# Antibody Fv designs against a prefoldin subunit

A glutamine, set on a helix among acidic residues and valines, marked the site on the target, a prefoldin subunit. All structures and binding effects described here came from calculation, not experiment.

Target: MRTTGERMDNMEQLQVVVNEVQSARQQLANLRAQVLELETTLESVKTQPADLALHQQMGGVMVEVSDREALVKELDQTLKALKEHLERFAGREAELLATYDQLKQMLSGSENA

Starting Fv: VH: QVQLVQSGGGVVQPGRSLKLSCLASGYTFTLFYMNWVKQRPGRGLEWIGRIFVRNGKLHYNQDFKDRFTISRDKSKNTLYLQMNSLRPEDTAVYYCARALSLLPLDWGQGTLVTVSS VL: DIQMTQSPSTLSASVGDRVTITCKASENIYNYLSWYQQKPGKAPKLLIYGASNLLTGVPSRFSGSGSGTDFTLTISSLQPDDFATYYCGQYDILPLTFGQGTKVEVK

In silico complex, binder last:
Amino acid sequence: MRTTGERMDNMEQLQVVVNEVQSARQQLANLRAQVLELETTLESVKTQPADLALHQQMGGVMVEVSDREALVKELDQTLKALKEHLERFAGREAELLATYDQLKQMLSGSENA
Amino acid sequence: QVQLVQSGGGVVQPGRSLKLSCLASGYTFTLFYMNWVKQRPGRGLEWIGRIFVRNGKLHYNQDFKDRFTISRDKSKNTLYLQMNSLRPEDTAVYYCARALSLLPLDWGQGTLVTVSS
Amino acid sequence: DIQMTQSPSTLSASVGDRVTITCKASENIYNYLSWYQQKPGKAPKLLIYGASNLLTGVPSRFSGSGSGTDFTLTISSLQPDDFATYYCGQYDILPLTFGQGTKVEVK
């Protein structure tokens, strides 16, 4: 017969993993939103007519962009780095989900057997 | 891939102390219970105890509770076994093992401890 | 504590034989029974958990059965790689306890 302490320990581990999955999903959603926003910004900058001035917000002021091609390069580099972050974090989420599935399977076998 | 690399063994005189290490990699260390298991030559496996890495919660086999202490360092991904007042019957190979719930899944390579005059 | 008793202690067999190892728990452990393989100088390797669930990568010639107190590990057709010592372990309650082992050796 399982003791109350051992049953609570199993649920405690499961709860920790669930919390980590939830946290990872929230952060992944935030990263995806940032990627989408940056992709949209980059497209807008690339399609802005060459004779229209571009401005970017720098703190509390708007500053005219003097070198559009440099801005595009900078945004593209930022987007690449952000996508690499997204990919690593998606890999972490996958690991957490696999851990959850294994733990659930082991606990489920005990309850339904 | 999950790796558990053990160190810290050796030959010691009775009454002395020894601290074993188990370096974990390839998984999120804080999500799991880590175990220590003893195997004497020609004898089976004896469970020593476990620790939940996240919060340090401990469970011991009563046979080892008075002389052996399990600990970990989360920042170093390392599990420890402190063995005090060593006796000749403590001569064994000691394994660390990662468990999911109560089930040991992955084992380190083992560390030989020899207690001899 | 739950006592785990394996039989036989030593088993001589030839390649191709069907090998059966039994494990008896001193009290009901439901299906919380694992099987490990160990070769000299190596750590135990988990083969089966939950009495009958094969780990990924374990050859299908290994199977486990039983529940409650009586459990069996079967190797349907012994291969050269299978000569080793086998341990059962219960993980129903702490302390974790193991059978004394069954050495499967060349006939």

Numbering runs sequentially along each chain. Antibody residues carry VH or VL, and all others are the target's.

Design 1. VH L31I was paired with VL I93T. The leucine's backbone had hydrogen-bonded to Gln13, and the VL isoleucine had rested against Glu6. Predicted affinity increased greatly, making this the running best. The pose shifted: VH Ile31 kept the backbone bond and added Val16, Val17 and Thr99, while VL Thr93 bonded to the Met1 backbone. Added nonpolar packing probably helped, though this design could not separate the mutations.

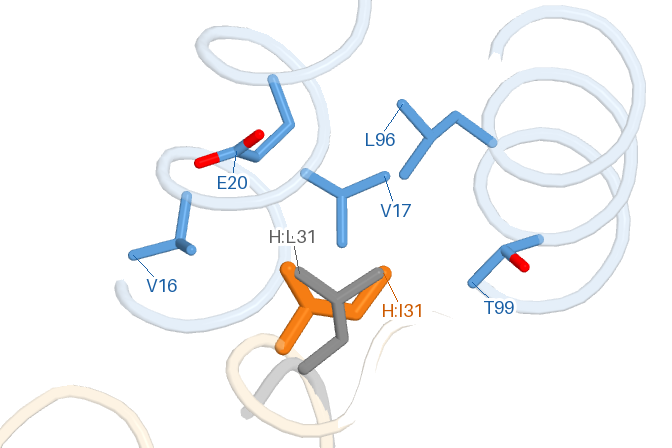
VH L31I beside Val16, Val17 and Thr99, with the old side chain gray, the new one orange and target residues blue. Throughout, dashed lines are the polar contacts of just the one model drawn; the description keeps to bonds found in a majority of the models.

Design 2. VH T28I and VH Y33F each removed a hydroxyl. The threonine had hydrogen-bonded to Glu95 and touched Leu96; the tyrosine had touched Gln13. Predicted affinity decreased sharply. VH Phe33 still met Gln13, and VH Ile28 reached Arg92 but lost the side-chain bond to Glu95. Either hydroxyl may have mattered.

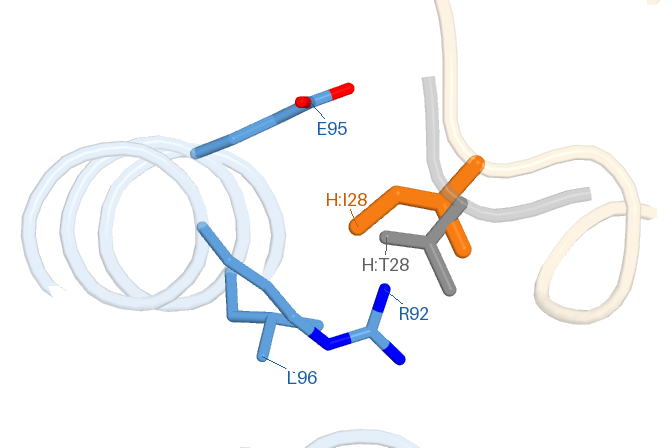
VH T28I with Arg92, Glu95 and Leu96.

Design 3. VL T93N replaced the threonine bonded to the Met1 backbone. Predicted affinity held steady, and the threonine stayed. Asparagine made the same bond and lay against Met1, suggesting that either small polar residue could serve.

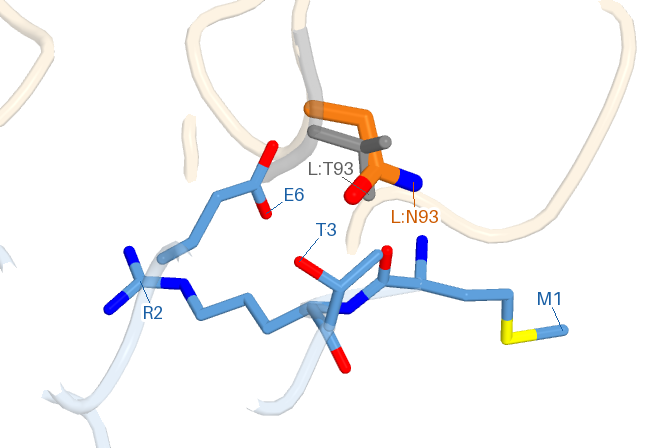
VL T93N with Met1, Arg2 and Glu6.

Design 4. VH G56N changed a glycine without lasting target contact, while VL T93I reverted the threonine bonded to Met1. A large decrease in predicted affinity followed. VH Asn56 found no partner, and VL Ile93 only grazed Glu6. The lost Met1 bond could be responsible, as could the loss of glycine's flexibility in CDR-H2.

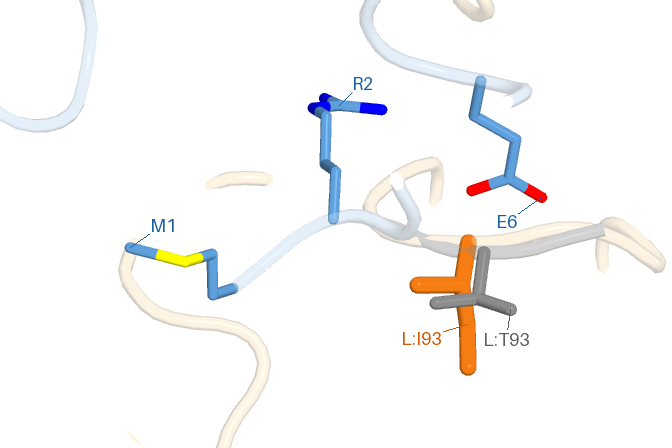
VL T93I with Met1, Arg2 and Glu6.

Design 5. VH L103P altered a CDR-H3 leucine lying against Met106. Predicted affinity decreased. Proline kept that contact, but hydrogen bonds to Glu95, Gln105 and Arg2 disappeared elsewhere, perhaps because its rigid ring reshaped the loop.

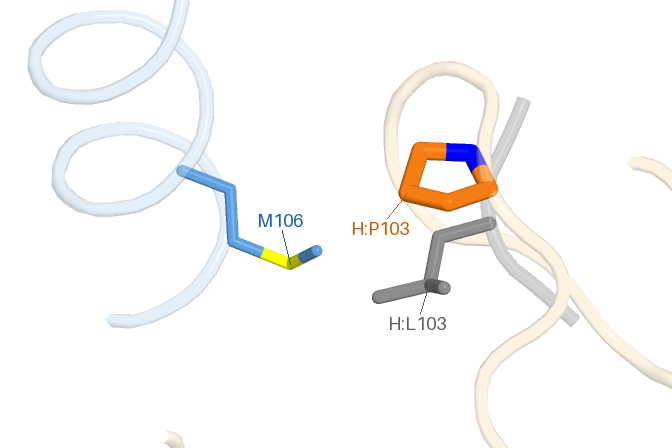
VH L103P with Met106.

Design 6. VH F52W enlarged a ring that touched Gln13 and Val16, and VL D92I replaced an aspartate bonded to Met1 and Arg2. Together they decreased predicted affinity. The Fv adopted a different pose, with VH Trp52 disengaged and VL Ile92 at Phe89 and Arg92. That rearrangement obscured each mutation's role.

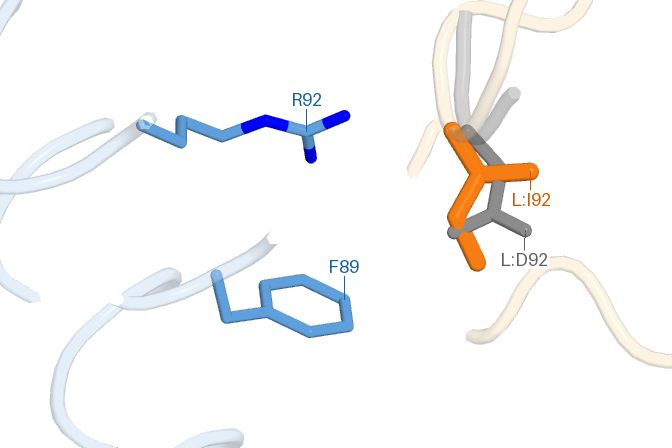
VL D92I with Phe89 and Arg92, the old binder overlaid on the new pose.

Design 7. VH S101E put a charge where serine had hydrogen-bonded to Asn10 and, through its backbone, Gln13. Predicted affinity decreased steeply. Glutamate reached Met11 and the Leu14 backbone but gave up the Asn10 bond, and VH Arg50 lost its salt bridge to Asp9. A longer, negative side chain probably fitted poorly beside this acidic helix.

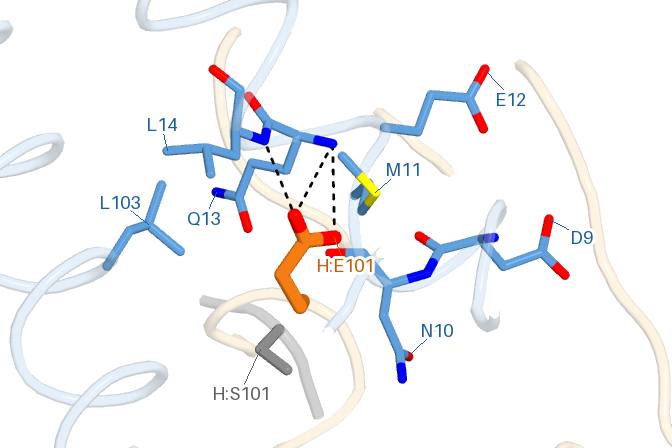
VH S101E with Asp9, Asn10, Met11, Gln13 and Leu14.

Design 8. VH F32Y added a hydroxyl to the ring resting on Thr99. Predicted affinity increased, and this became the running best. VH Tyr32 hydrogen-bonded to Thr99, and the VH Ala99 backbone gained a bond to Gln13. Tyrosine likely suited the spot by offering threonine a polar partner while keeping the ring.

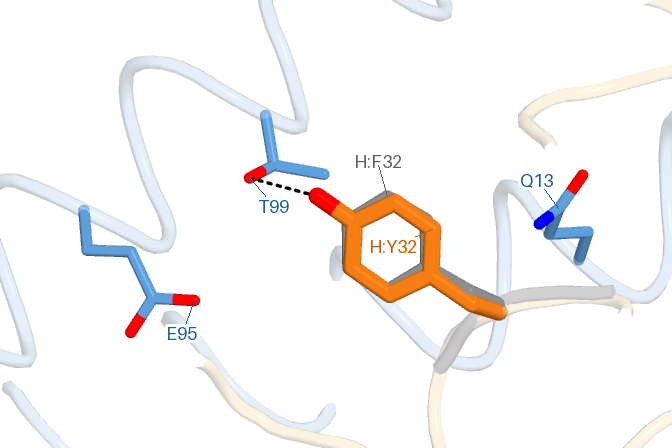
VH F32Y with Gln13, Glu95 and Thr99.

Design 9. VH Y32F removed the hydroxyl bonded to Thr99, and VH L102W enlarged a leucine that skimmed Arg2, Glu6 and Asn10. The result was a decrease in predicted affinity. VH Phe32 merely touched Thr99; VH Trp102 met Gly5 and Glu6 and bonded to Asp9, which lost its bond to VH His59. Undoing design 8 might alone explain this, leaving tryptophan's effect uncertain.

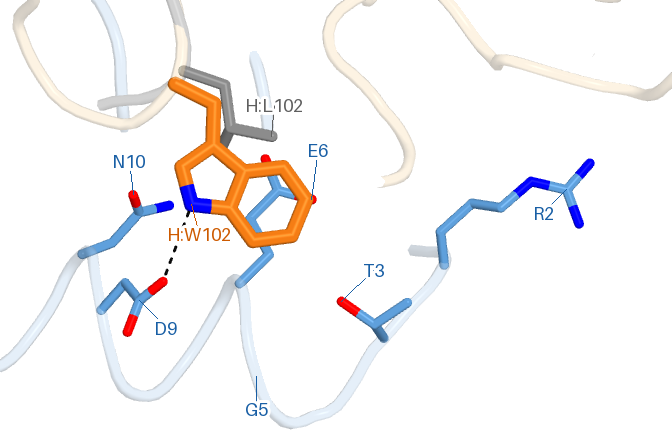
VH L102W with Gly5, Glu6 and Asp9.

Design 10. VL Y32L replaced a tyrosine that touched Arg2 and hydrogen-bonded to Ser110. Predicted affinity was essentially unchanged, and tyrosine was retained. Leucine settled against Met1 and Ser110, so the hydrogen bond seemed dispensable.

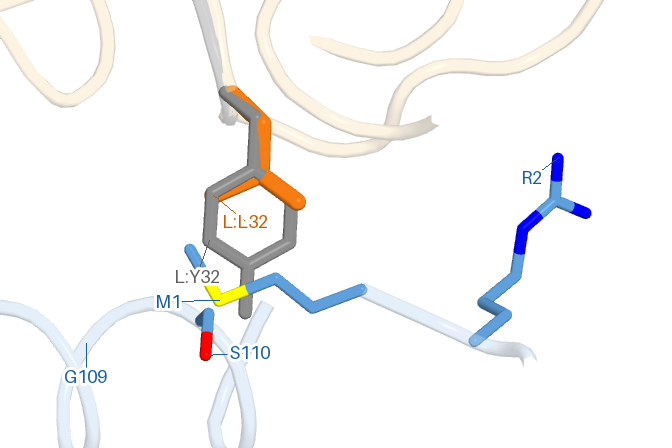
VL Y32L with Met1, Arg2 and Ser110.

Design 11. VH N55Y exchanged an asparagine bonded to Glu12 for an aromatic residue. With predicted affinity about level, the running best stood. Tyrosine lay across Glu12 and Val16, apparently trading a hydrogen bond for packing of similar worth.

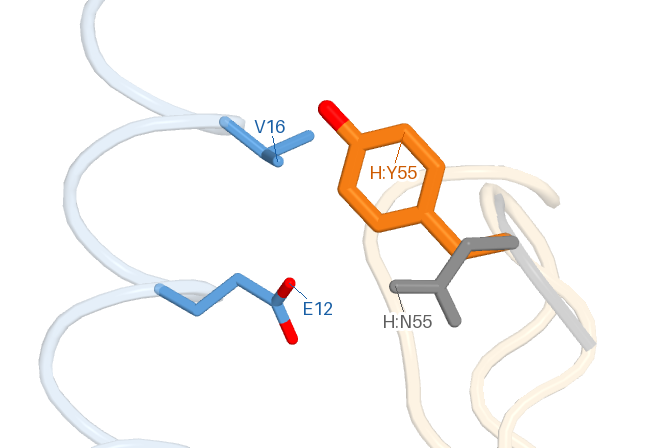
VH N55Y with Glu12 and Val16.

Design 12. VH I31L reverted the isoleucine nestled among Val16, Val17, Glu20 and Thr99. Predicted affinity decreased. Leucine kept Val17, Glu20 and the backbone bond to Gln13, but lost Val16 and Thr99. This isolated a benefit of isoleucine, whose branching near the backbone probably helped it span both helices.

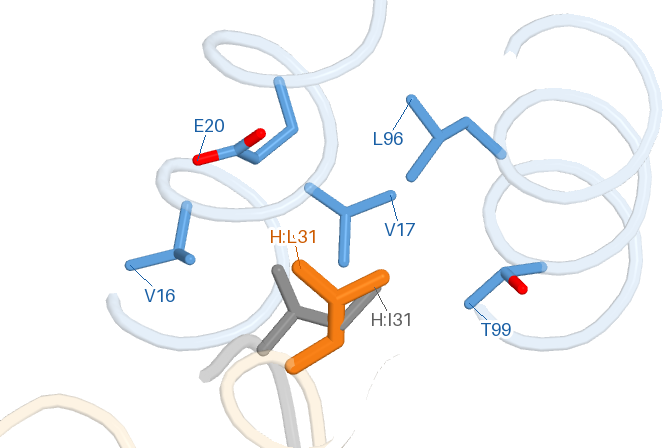
VH I31L with Val16, Val17, Glu20 and Thr99.

Design 13. VH F52M accompanied VL Y32L. The phenylalanine had covered Glu12, Gln13 and Val16, and the tyrosine Arg2 and Ser110. Predicted affinity decreased greatly. VH Met52 kept Gln13 and Val16, VL Leu32 moved to Glu6, and VH Lys57 and VH His59 lost their bonds to Asp9. Since VL Y32L alone had been neutral, losing the VH ring was the likelier cause.

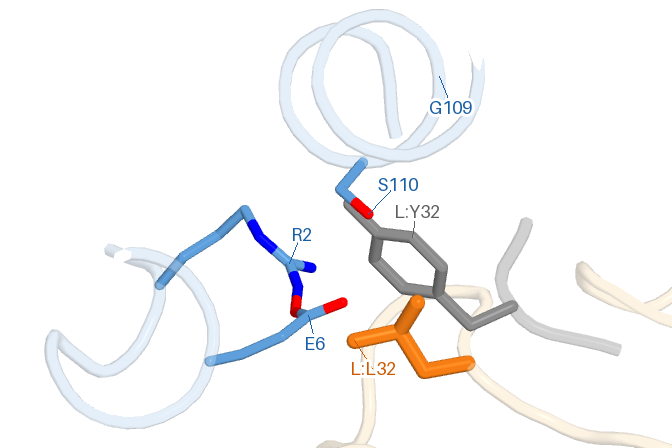
VL Y32L with Arg2, Glu6 and Ser110.

Design 14. VH K57H replaced a lysine salt-bridged to Asp9, and VL N31S an asparagine that brushed Gly109 and Ala113. This pair decreased predicted affinity. VH His57 scarcely reached Glu12, and VL Ser31 only skimmed Ala113. The missing salt bridge was the probable cost, histidine being shorter and mostly uncharged, though neither mutation was tried alone.

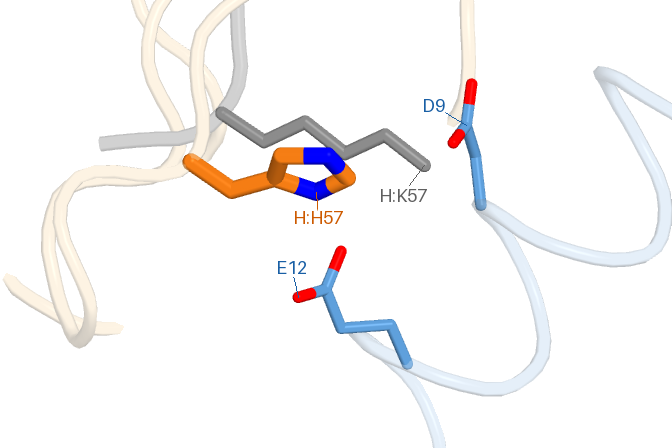
VH K57H with Asp9 and Glu12.

Design 15. VH F52I put a branched side chain in place of the ring over Glu12, Gln13 and Val16. The decrease in predicted affinity was large. Isoleucine touched only Asp9, while VH Asn55 and VH His59 lost their hydrogen bonds. Phenylalanine's size and flat face may have positioned CDR-H2 in a way that isoleucine, methionine and tryptophan did not.

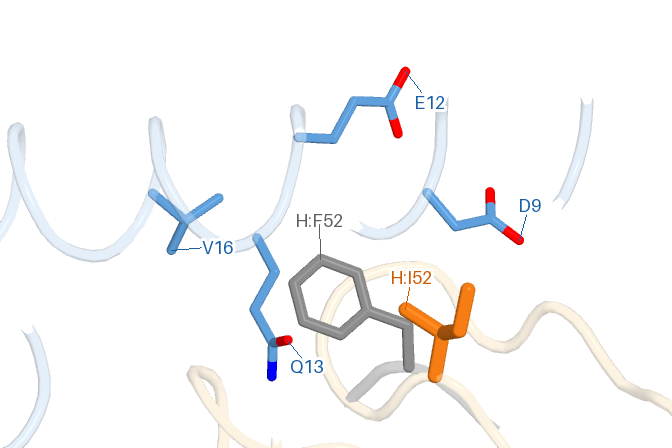
VH F52I with Asp9, Glu12, Gln13 and Val16.

Design 8 was best overall, carrying VH L31I, VH F32Y and VL I93T. Its predicted affinity was far above the starting design's, and its interface was modelled with moderate confidence.

Final Fv: VH: QVQLVQSGGGVVQPGRSLKLSCLASGYTFTIYYMNWVKQRPGRGLEWIGRIFVRNGKLHYNQDFKDRFTISRDKSKNTLYLQMNSLRPEDTAVYYCARALSLLPLDWGQGTLVTVSS VL: DIQMTQSPSTLSASVGDRVTITCKASENIYNYLSWYQQKPGKAPKLLIYGASNLLTGVPSRFSGSGSGTDFTLTISSLQPDDFATYYCGQYDTLPLTFGQGTKVEVK

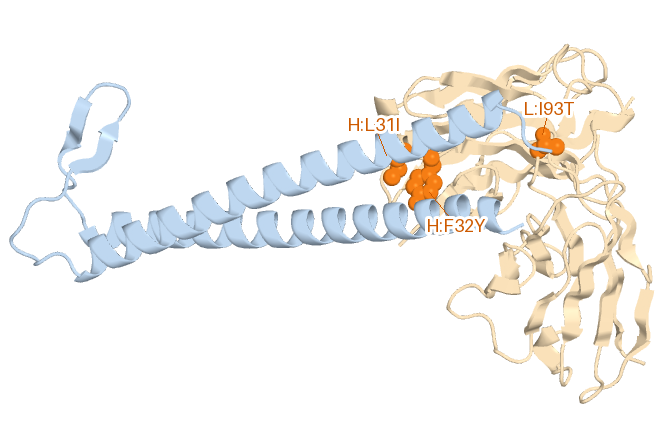
The final complex, with the target pale blue, the binder pale orange and mutated side chains as orange spheres.

The predictions favored a binder that bridged the helices around Gln13 and Thr99, with isoleucine at VH 31, a hydrogen-bonding tyrosine at VH 32 and phenylalanine at VH 52. In CDR-H3 they favored a small serine at VH 101 beside Asn10 and leucine at VH 103 against Met106. Paired mutations gave weaker support for a positive charge at VH 57 facing Asp9, threonine at VH 28 and a small polar residue at VL 93. VH 55 tolerated tyrosine, and VL 32 leucine. The changes to avoid, by these predictions, were replacing VH Phe52, placing glutamate at VH 101 and putting proline at VH 103.